A tryptophan sits on a strand of the ribosomal silencing factor RsfS from a Lentisphaerota bacterium, in a site that also takes in nearby tyrosines, leucines and charged loops. Here a 92-residue minibinder is varied against that site. All structures and outcomes are computed, with each change judged by how a structure prediction model rates the interface.

Target sequence: MRLWNPRRFAAGNPAGRKGATIKPAVLLKKMRAALADRKAEDMLAFDVRRVSDITDYVLLASAGSTPHLRALTEEMERVLEEQGVRQYRISGEPSTGWVVVDCLDVVAHLMLEDKRKYYALEELWERAPRVR

Starting binder: MSFDEEFEKNFEKFPEELKEYVKKVKGLSEEELREKLKEFLVSKMPDFEDGSIELLLERIIEIFEAVKSGKADKFKSSLLKSEFWKEILEVL

Predicted complex (target, then binder):
């Protein structure tokens, strides 16, 4: 079991992990499928449960342009709403080239190609298993 | 064996070009690391909410705390190929 983590328990868990919450691996699969359908590039997913207390899965995806990044961001919002996920945050802006979709147990980084290369976020998770 | 003894045994396993950074990390408390890196990340990503910056910060702290315990595999020369990571190391 993970140590106490305020971000995972801060809301008193009003959407709850109790019974009503989509399982994180299932949510990850739906997010990946939606991004692939929208032609996101260079997608990587990491199972970080054994190497981090922050989240369960990290998803990286690249966009070819600002309008493409915006479309990917909107698609993530649509998927989360469709799945009944109420506890999420979206930070950054498509115009800056980097958007974070934080669903607590899944964190997605959507980035323009140049930002993807500059930040090299894969290095943070190099030793984590890839999700098939 | 004590925590410091394990670090000293493993220090030579770190890449030579990173050893000065390893010494700096070892000399900083988790709180000090957090303060320095938070300021840098906020300046780098001014449009991000604090919670999203904390996600990155927490992962970087996890890596540095592993380095302080002597885990050389967490601190590889490949980090020096990333401009972002070079900037992080220079904050120390």
């Amino acid at each position: 079991m993970r140590l106490w983590n305020p971000r995972r328990f801060a809301a008193g868990n009003p959407a709850g992990r109790k019974g009503a919450t989509i399982k994180p691996a299932v949510l990850l699969k739906k997010m990946r499928a939606a991004l692939a359908d929208r032609k996101a590039e260079d997608m990587l997913a990491f199972d970080v449960r054994r190497v981090s207390d922050i989240t369960d899965y990290v998803l990286l995806a690249s966009a070819g342009s600002t309008p493409h990044l915006r479309a990917l961001t909107e698609e993530m919002e649509r998927v989360l709403e469709e799945q009944g996920v109420r506890q999420y945050r979206i930070s950054g802006e498509p115009s800056t080239g980097w958007v974070v979709v934080d669903c607590l147990d899944v964190v997605a980084h959507l980035m323009l190609e140049d930002k993807r290369k500059y930040y090299a976020l894969e290095e943070l998770w190099e030793r984590a298993p890839r999700v098939r | 064996m004590s925590f410091d003894e394990e670090f000293e045994k493993n220090f030579e396993k770190f890449p030579e070009e990173l050893k000065e950074y390893v010494k700096k990390v070892k000399g900083l408390s988790e709180e000090e690391l957090r303060e320095k890196l938070k300021e840098f990340l906020v300046s780098k990503m001014p449009d991000f909410e604090d919670g999203s910056i904390e996600l990155l910060l927490e992962r970087i702290i996890e890596i540095f705390e592993a380095v302080k315990s002597g885990k050389a595999d967490k601190f590889k020369s490949s980090l020096l190929k990333s401009e972002f990571w070079k900037e992080i190391l220079e904050v120390l």

Every change is made in the binder, and each mutant is compared with the parent sequence, meaning the best design so far.

Problem: What does V25L + K76D + L80F do? The binder's Val25, in helix 2, and Leu80, in a loop, have no consistent target contact. Lys76, in that loop, sits near the target's like-charged Arg127.

Solution: The modelled interaction gets stronger, and this mutant becomes the parent sequence. Leu25 stays off the target, Phe80 grazes its Glu123, and Asp76 meets another like charge in its Glu126. Elsewhere, binder Met45 and Glu49 gain contacts with target Tyr119 and Ser91, respectively. No single change can take the credit.

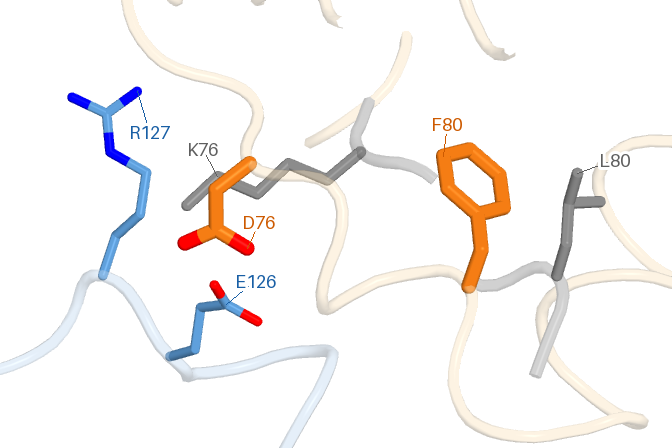
K76D + L80F near the target's Glu126 and Arg127, with old side chains gray, new ones orange and target residues blue. Only one of the repeated predictions is pictured each time, with dashes for its possible hydrogen bonds; only those that persist from model to model count as bonds in the text.

Problem: How does E49K fare? The binder's loop residue Glu49 hydrogen bonds to the target's Ser91, close to its negatively charged Glu93.

Solution: The ranking holds about level, so the parent sequence stays. Lys49 only brushes the target's Gly92 and Glu93. Relief from repulsion may offset the lost hydrogen bond.

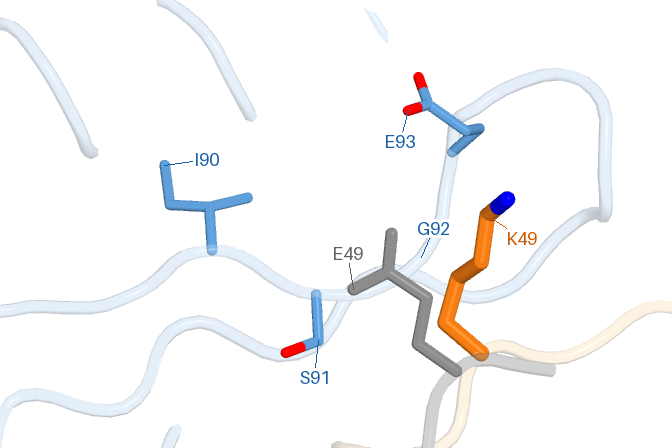
E49K beside the target's Ser91, Gly92 and Glu93.

Problem: What about K74E, in a binder loop where Lys74 just reaches the target's Arg127?

Solution: Predicted binding is essentially unchanged, and the change is not kept. Glu74 touches the arginine just as lightly, probably too lightly for its charge to matter.

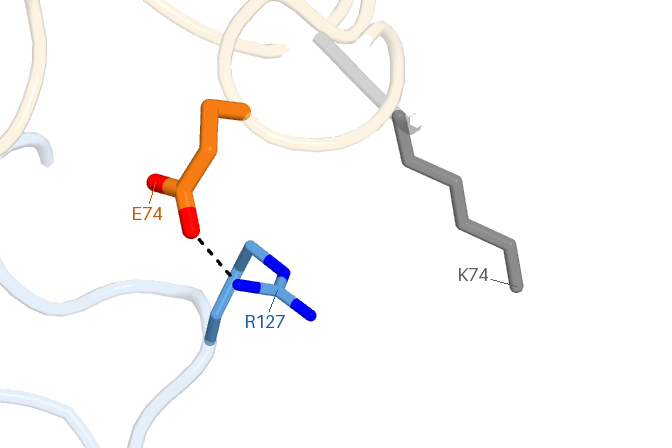
K74E near the target's Arg127, with the old binder laid onto the new pose.

Problem: What happens with L55M + I63F in binder helix 4? Leu55 rests against the target's Arg7, and Ile63 against its Leu124.

Solution: This mutant ranks far lower. Met55 contacts the target's Val107 instead, while Phe63 finds no lasting partner. The ring may be too bulky for the spot beside Leu124, though either change could be responsible.

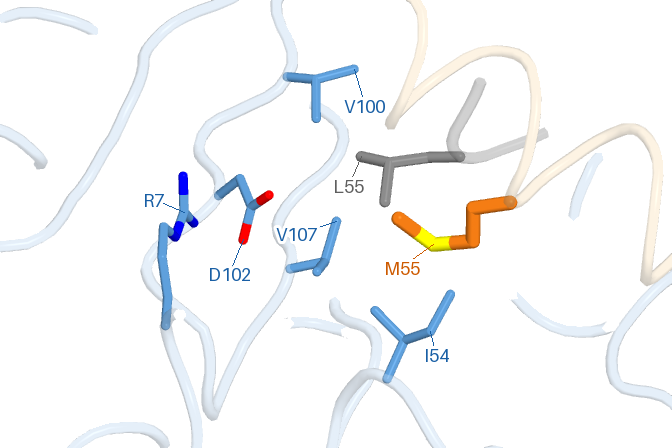
L55M among the target's Arg7, Ile54, Val100, Asp102 and Val107.

Problem: And I63L + S82Y? Binder Ile63 touches the target's Leu124, while the loop residue Ser82 hydrogen bonds to its Glu123 through both backbone and side chain.

Solution: The modelled interaction gets much weaker. The binder shifts position, with Leu63 still against target Leu124 and Tyr82 lying on target Ala120 and Glu123 without the hydrogen bonds. Losing the small polar serine is a plausible cause, but neither change is tested alone.

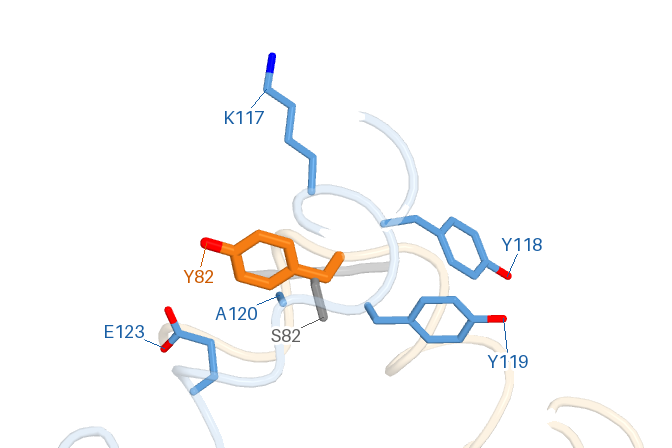
S82Y beside the target's Tyr118, Tyr119, Ala120 and Glu123.

Problem: What does W85Y do in binder helix 5, where Trp85 lies against the target's Glu123 and Leu124?

Solution: It performs about as well as the parent sequence in silico and is not adopted. Tyr85 touches the target's Ala120 and Leu124 and hydrogen bonds to the backbone of its Tyr119. Either aromatic ring seems able to cover this patch.

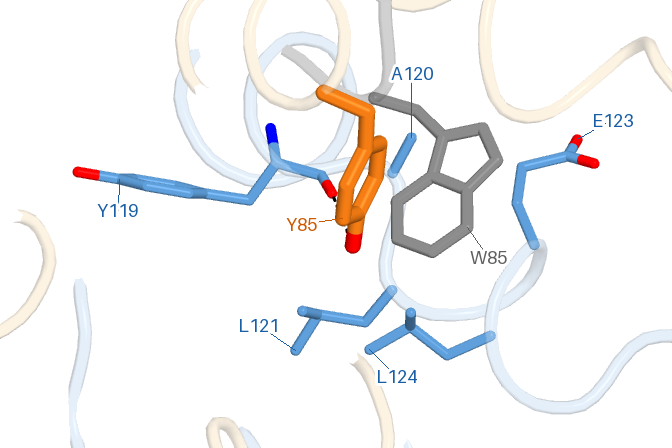
W85Y with the target's Tyr119, Ala120, Glu123 and Leu124.

Problem: How does F48Y + R59M + L79Q compare? In the binder's loops, Phe48 sits on target Trp98 and Val100, and Leu79 on target Glu123. Arg59, in binder helix 4, hydrogen bonds to the backbone of target Val51 and Leu124 and leans on Leu124 and Trp125.

Solution: The mutant is predicted to bind worse. Tyr48 and Gln79 gain hydrogen bonds to the backbone of target Thr96 and Glu123, respectively. Met59 touches target Ile54, Val58 and Trp125, but its side chain cannot donate hydrogen bonds as arginine does, which may be the larger cost.

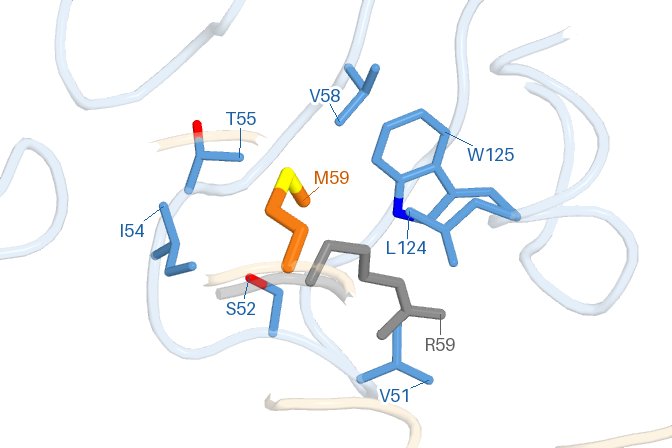
R59M among the target's Val51, Ile54, Val58, Leu124 and Trp125.

Problem: What about F48L alone, replacing the binder ring that lies on the target's Trp98 and Val100?

Solution: It outperforms the parent sequence in silico and takes its place. Leu48 keeps both contacts, binder Asp47 now touches target Thr96, and binder Lys44 trades its hydrogen bond with target Tyr118 for a backbone bond to Tyr119. Leucine may cover this hydrophobic strand surface while letting the loop settle more comfortably.

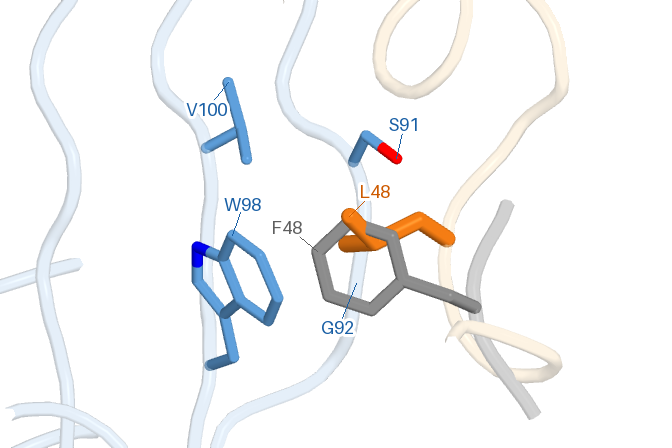
F48L against the target's Trp98 and Val100.

Problem: What does K44D do in binder helix 3, where the backbone of Lys44 bonds to the target's Tyr119?

Solution: The ranking hardly moves, and the lysine stays. Asp44 also hydrogen bonds to that tyrosine, so the sign of the charge seems unimportant here.

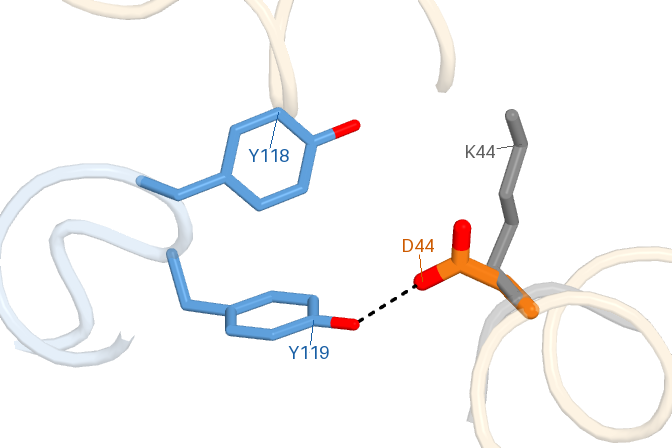
K44D beside the target's Tyr118 and Tyr119.

Problem: How does R34A + E49S + K81Y fare? Arg34, in binder helix 3, touches target Leu3, and the binder's loop residue Lys81 grazes target Glu123. Binder Glu49 now forms a salt bridge with target Arg89 and a backbone hydrogen bond to Ser91.

Solution: The mutant underperforms in silico. Ala34 and Tyr81 have no regular partners, and Ser49 only skims the target's Ser91. Several contacts vanish together, so the cost cannot be pinned on one change.

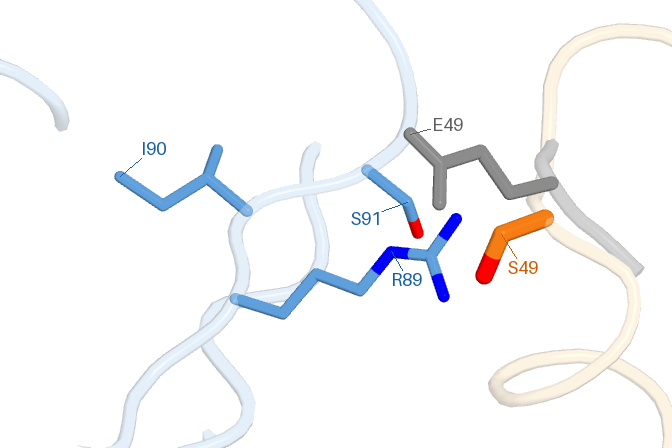
E49S near the target's Arg89, Ile90 and Ser91.

Problem: What happens with E49I + R59H? Binder Glu49 pairs with the target's Arg89, while binder Arg59 bonds to the backbone of its Val51 and Leu124.

Solution: Predicted binding is far worse. Ile49 touches target Ser91 but cannot form a salt bridge. His59 contacts target Ile54 and hydrogen bonds to Trp125, yet makes neither backbone bond. Like methionine, it fails to reproduce arginine's bridge across the site, a likely contributor to the drop.

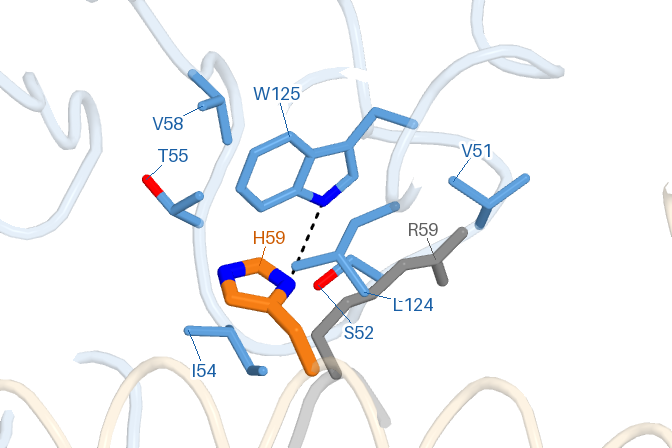
R59H among the target's Val51, Ile54, Leu124 and Trp125.

Problem: And L48V + S78N, both in binder loops? Leu48 covers the target's Trp98 and Val100, and Ser78 hydrogen bonds to its Glu126.

Solution: This pair ranks much lower. Val48 keeps target Val100 but loses Trp98, and Asn78 has no stable contact. Valine may be too short to reach the tryptophan, although the missing serine bond could matter too.

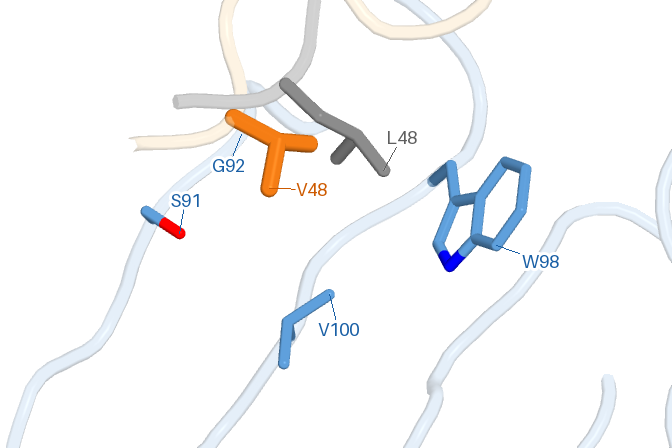
L48V near the target's Trp98 and Val100.

Problem: What does D76K do, restoring the binder's original lysine where Asp76 sits near the target's Glu126?

Solution: The modelled interaction is about the same, so Asp76 remains. Lys76 again approaches the target's Arg127, meaning that either charge has a like-charged neighbor. This suggests that the earlier gain from V25L + K76D + L80F owed little to position 76.

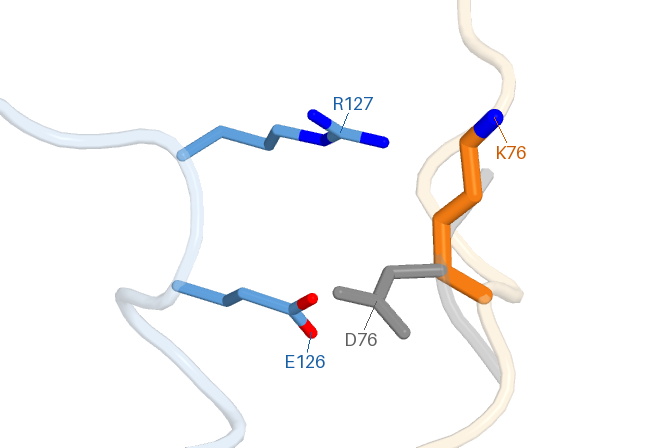
D76K near the target's Glu126 and Arg127.

Problem: How does R34E compare, altering the binder arginine that rests on the target's Leu3?

Solution: The modelled interaction gets weaker. Glu34 only brushes the target's Met1, and binder helix 4 loses contacts with target Val51, Ser52 and Asp102. Arginine's length or charge may help seat the binder, but the local contacts do not explain those wider losses.

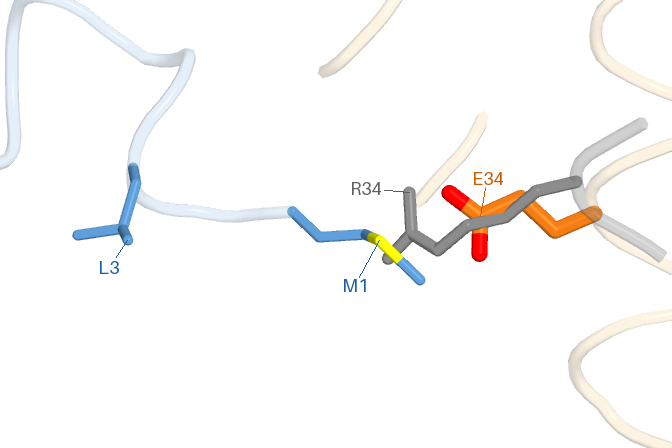
R34E beside the target's Met1 and Leu3.

Problem: What about E49F + E58A + E62K? Binder Glu49 pairs with target Arg89. In binder helix 4, Glu58 and Glu62 both touch target Ile54, and Glu62 hydrogen bonds to target Ser52 and the backbone of Asp53, despite that residue's matching charge.

Solution: The mutant ranks lower. Lys62 forms a salt bridge with target Asp53 but loses the hydrogen bonds. Ala58 scarcely reaches target Ile54, and Phe49 lies against target Arg89 and Ser91. The new charge pair apparently cannot repay what the glutamates jointly provided.

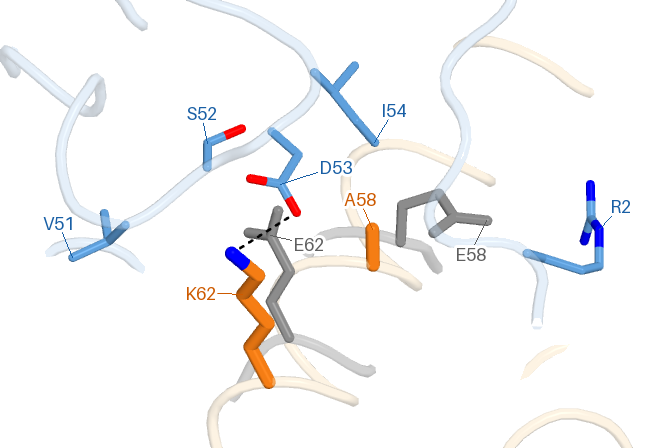
E58A + E62K beside the target's Ser52, Asp53 and Ile54.

Problem: What does D47R + F75P do in the binder's loops? Asp47 touches the target's Thr96, and Phe75 lightly meets its Arg127.

Solution: It is predicted to bind worse. Arg47 keeps target Thr96 and adds a salt bridge with Glu93, while Pro75 still grazes target Arg127. The contacts offer no clear explanation, though proline could strain its loop.

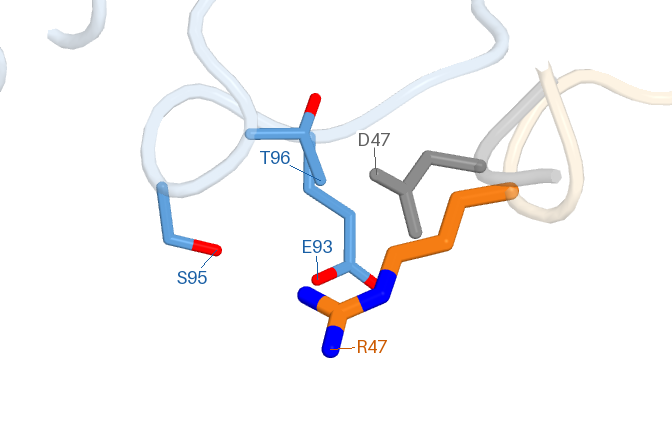
D47R near the target's Glu93, Ser95 and Thr96.

Problem: How does L18Q + S43E fare? Neither Leu18, in binder helix 2, nor Ser43, in helix 3, has a persistent target contact.

Solution: The mutant ranks higher and becomes the parent sequence. Both new residues stay off the target. Binder Asp47 gains a salt bridge with target Lys115 and binder Trp85 reaches target Ala120, while some other contacts fade, including binder Leu48 with target Val100. Any benefit is presumably indirect, and neither change is isolated.

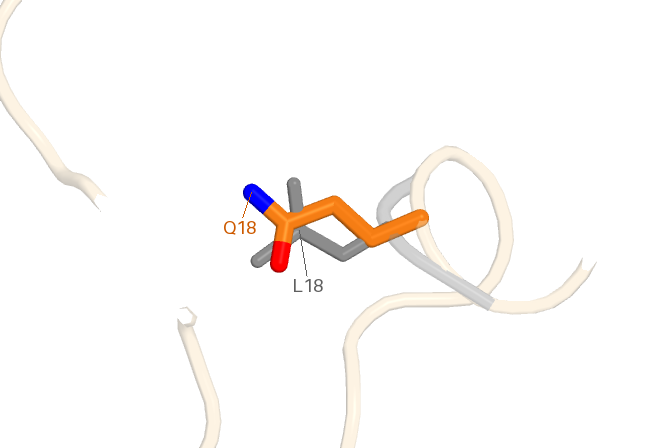
L18Q, with no target residue close enough to be drawn.

The best design carries L18Q + V25L + S43E + F48L + K76D + L80F. It ranks far higher than the starting binder, and its predicted interface is confident.

Final binder: MSFDEEFEKNFEKFPEEQKEYVKKLKGLSEEELREKLKEFLVEKMPDLEDGSIELLLERIIEIFEAVKSGKADKFDSSLFKSEFWKEILEVL

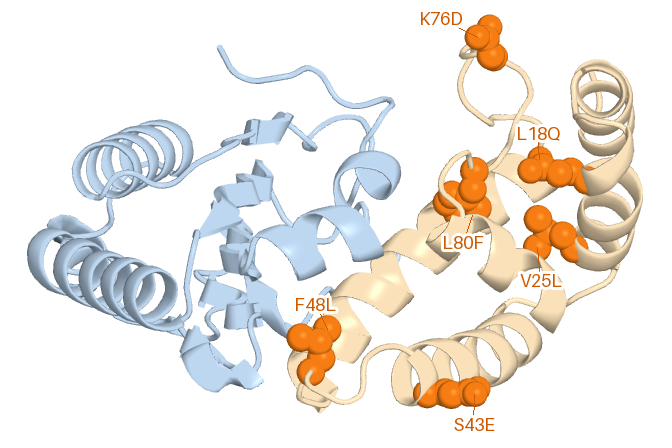
The final complex, with the target pale blue, the binder pale orange and side chains that differ from the start as orange spheres.

On this target, the predictions favor hydrophobic cover for Trp98, supplied by binder Met45, Leu48 and Leu56. Position 48 has the clearest evidence, with leucine beating phenylalanine in a direct comparison. The target's Tyr118, Tyr119 and Leu124 are also covered by nonpolar side chains: binder Phe84 on the tyrosines, and Ile63 and Trp85 on the leucine. Tyrosine serves about equally well at 85.

The favored polar contacts come from a long hydrogen bond donor, binder Arg59, reaching the backbone of target Val51 and Leu124, from binder Glu62 at target Ser52 and Asp53, and from the small binder Ser82 at target Glu123. Their support comes from combined changes, so it is less certain. Charge reversals at binder positions 44, 49, 74 and 76 make little difference on their own.

The predictions argue against glutamate at binder position 34 and, more tentatively, against shrinking Leu48, replacing Ile63, or giving up established hydrogen bonds for extra bulk or a new salt bridge.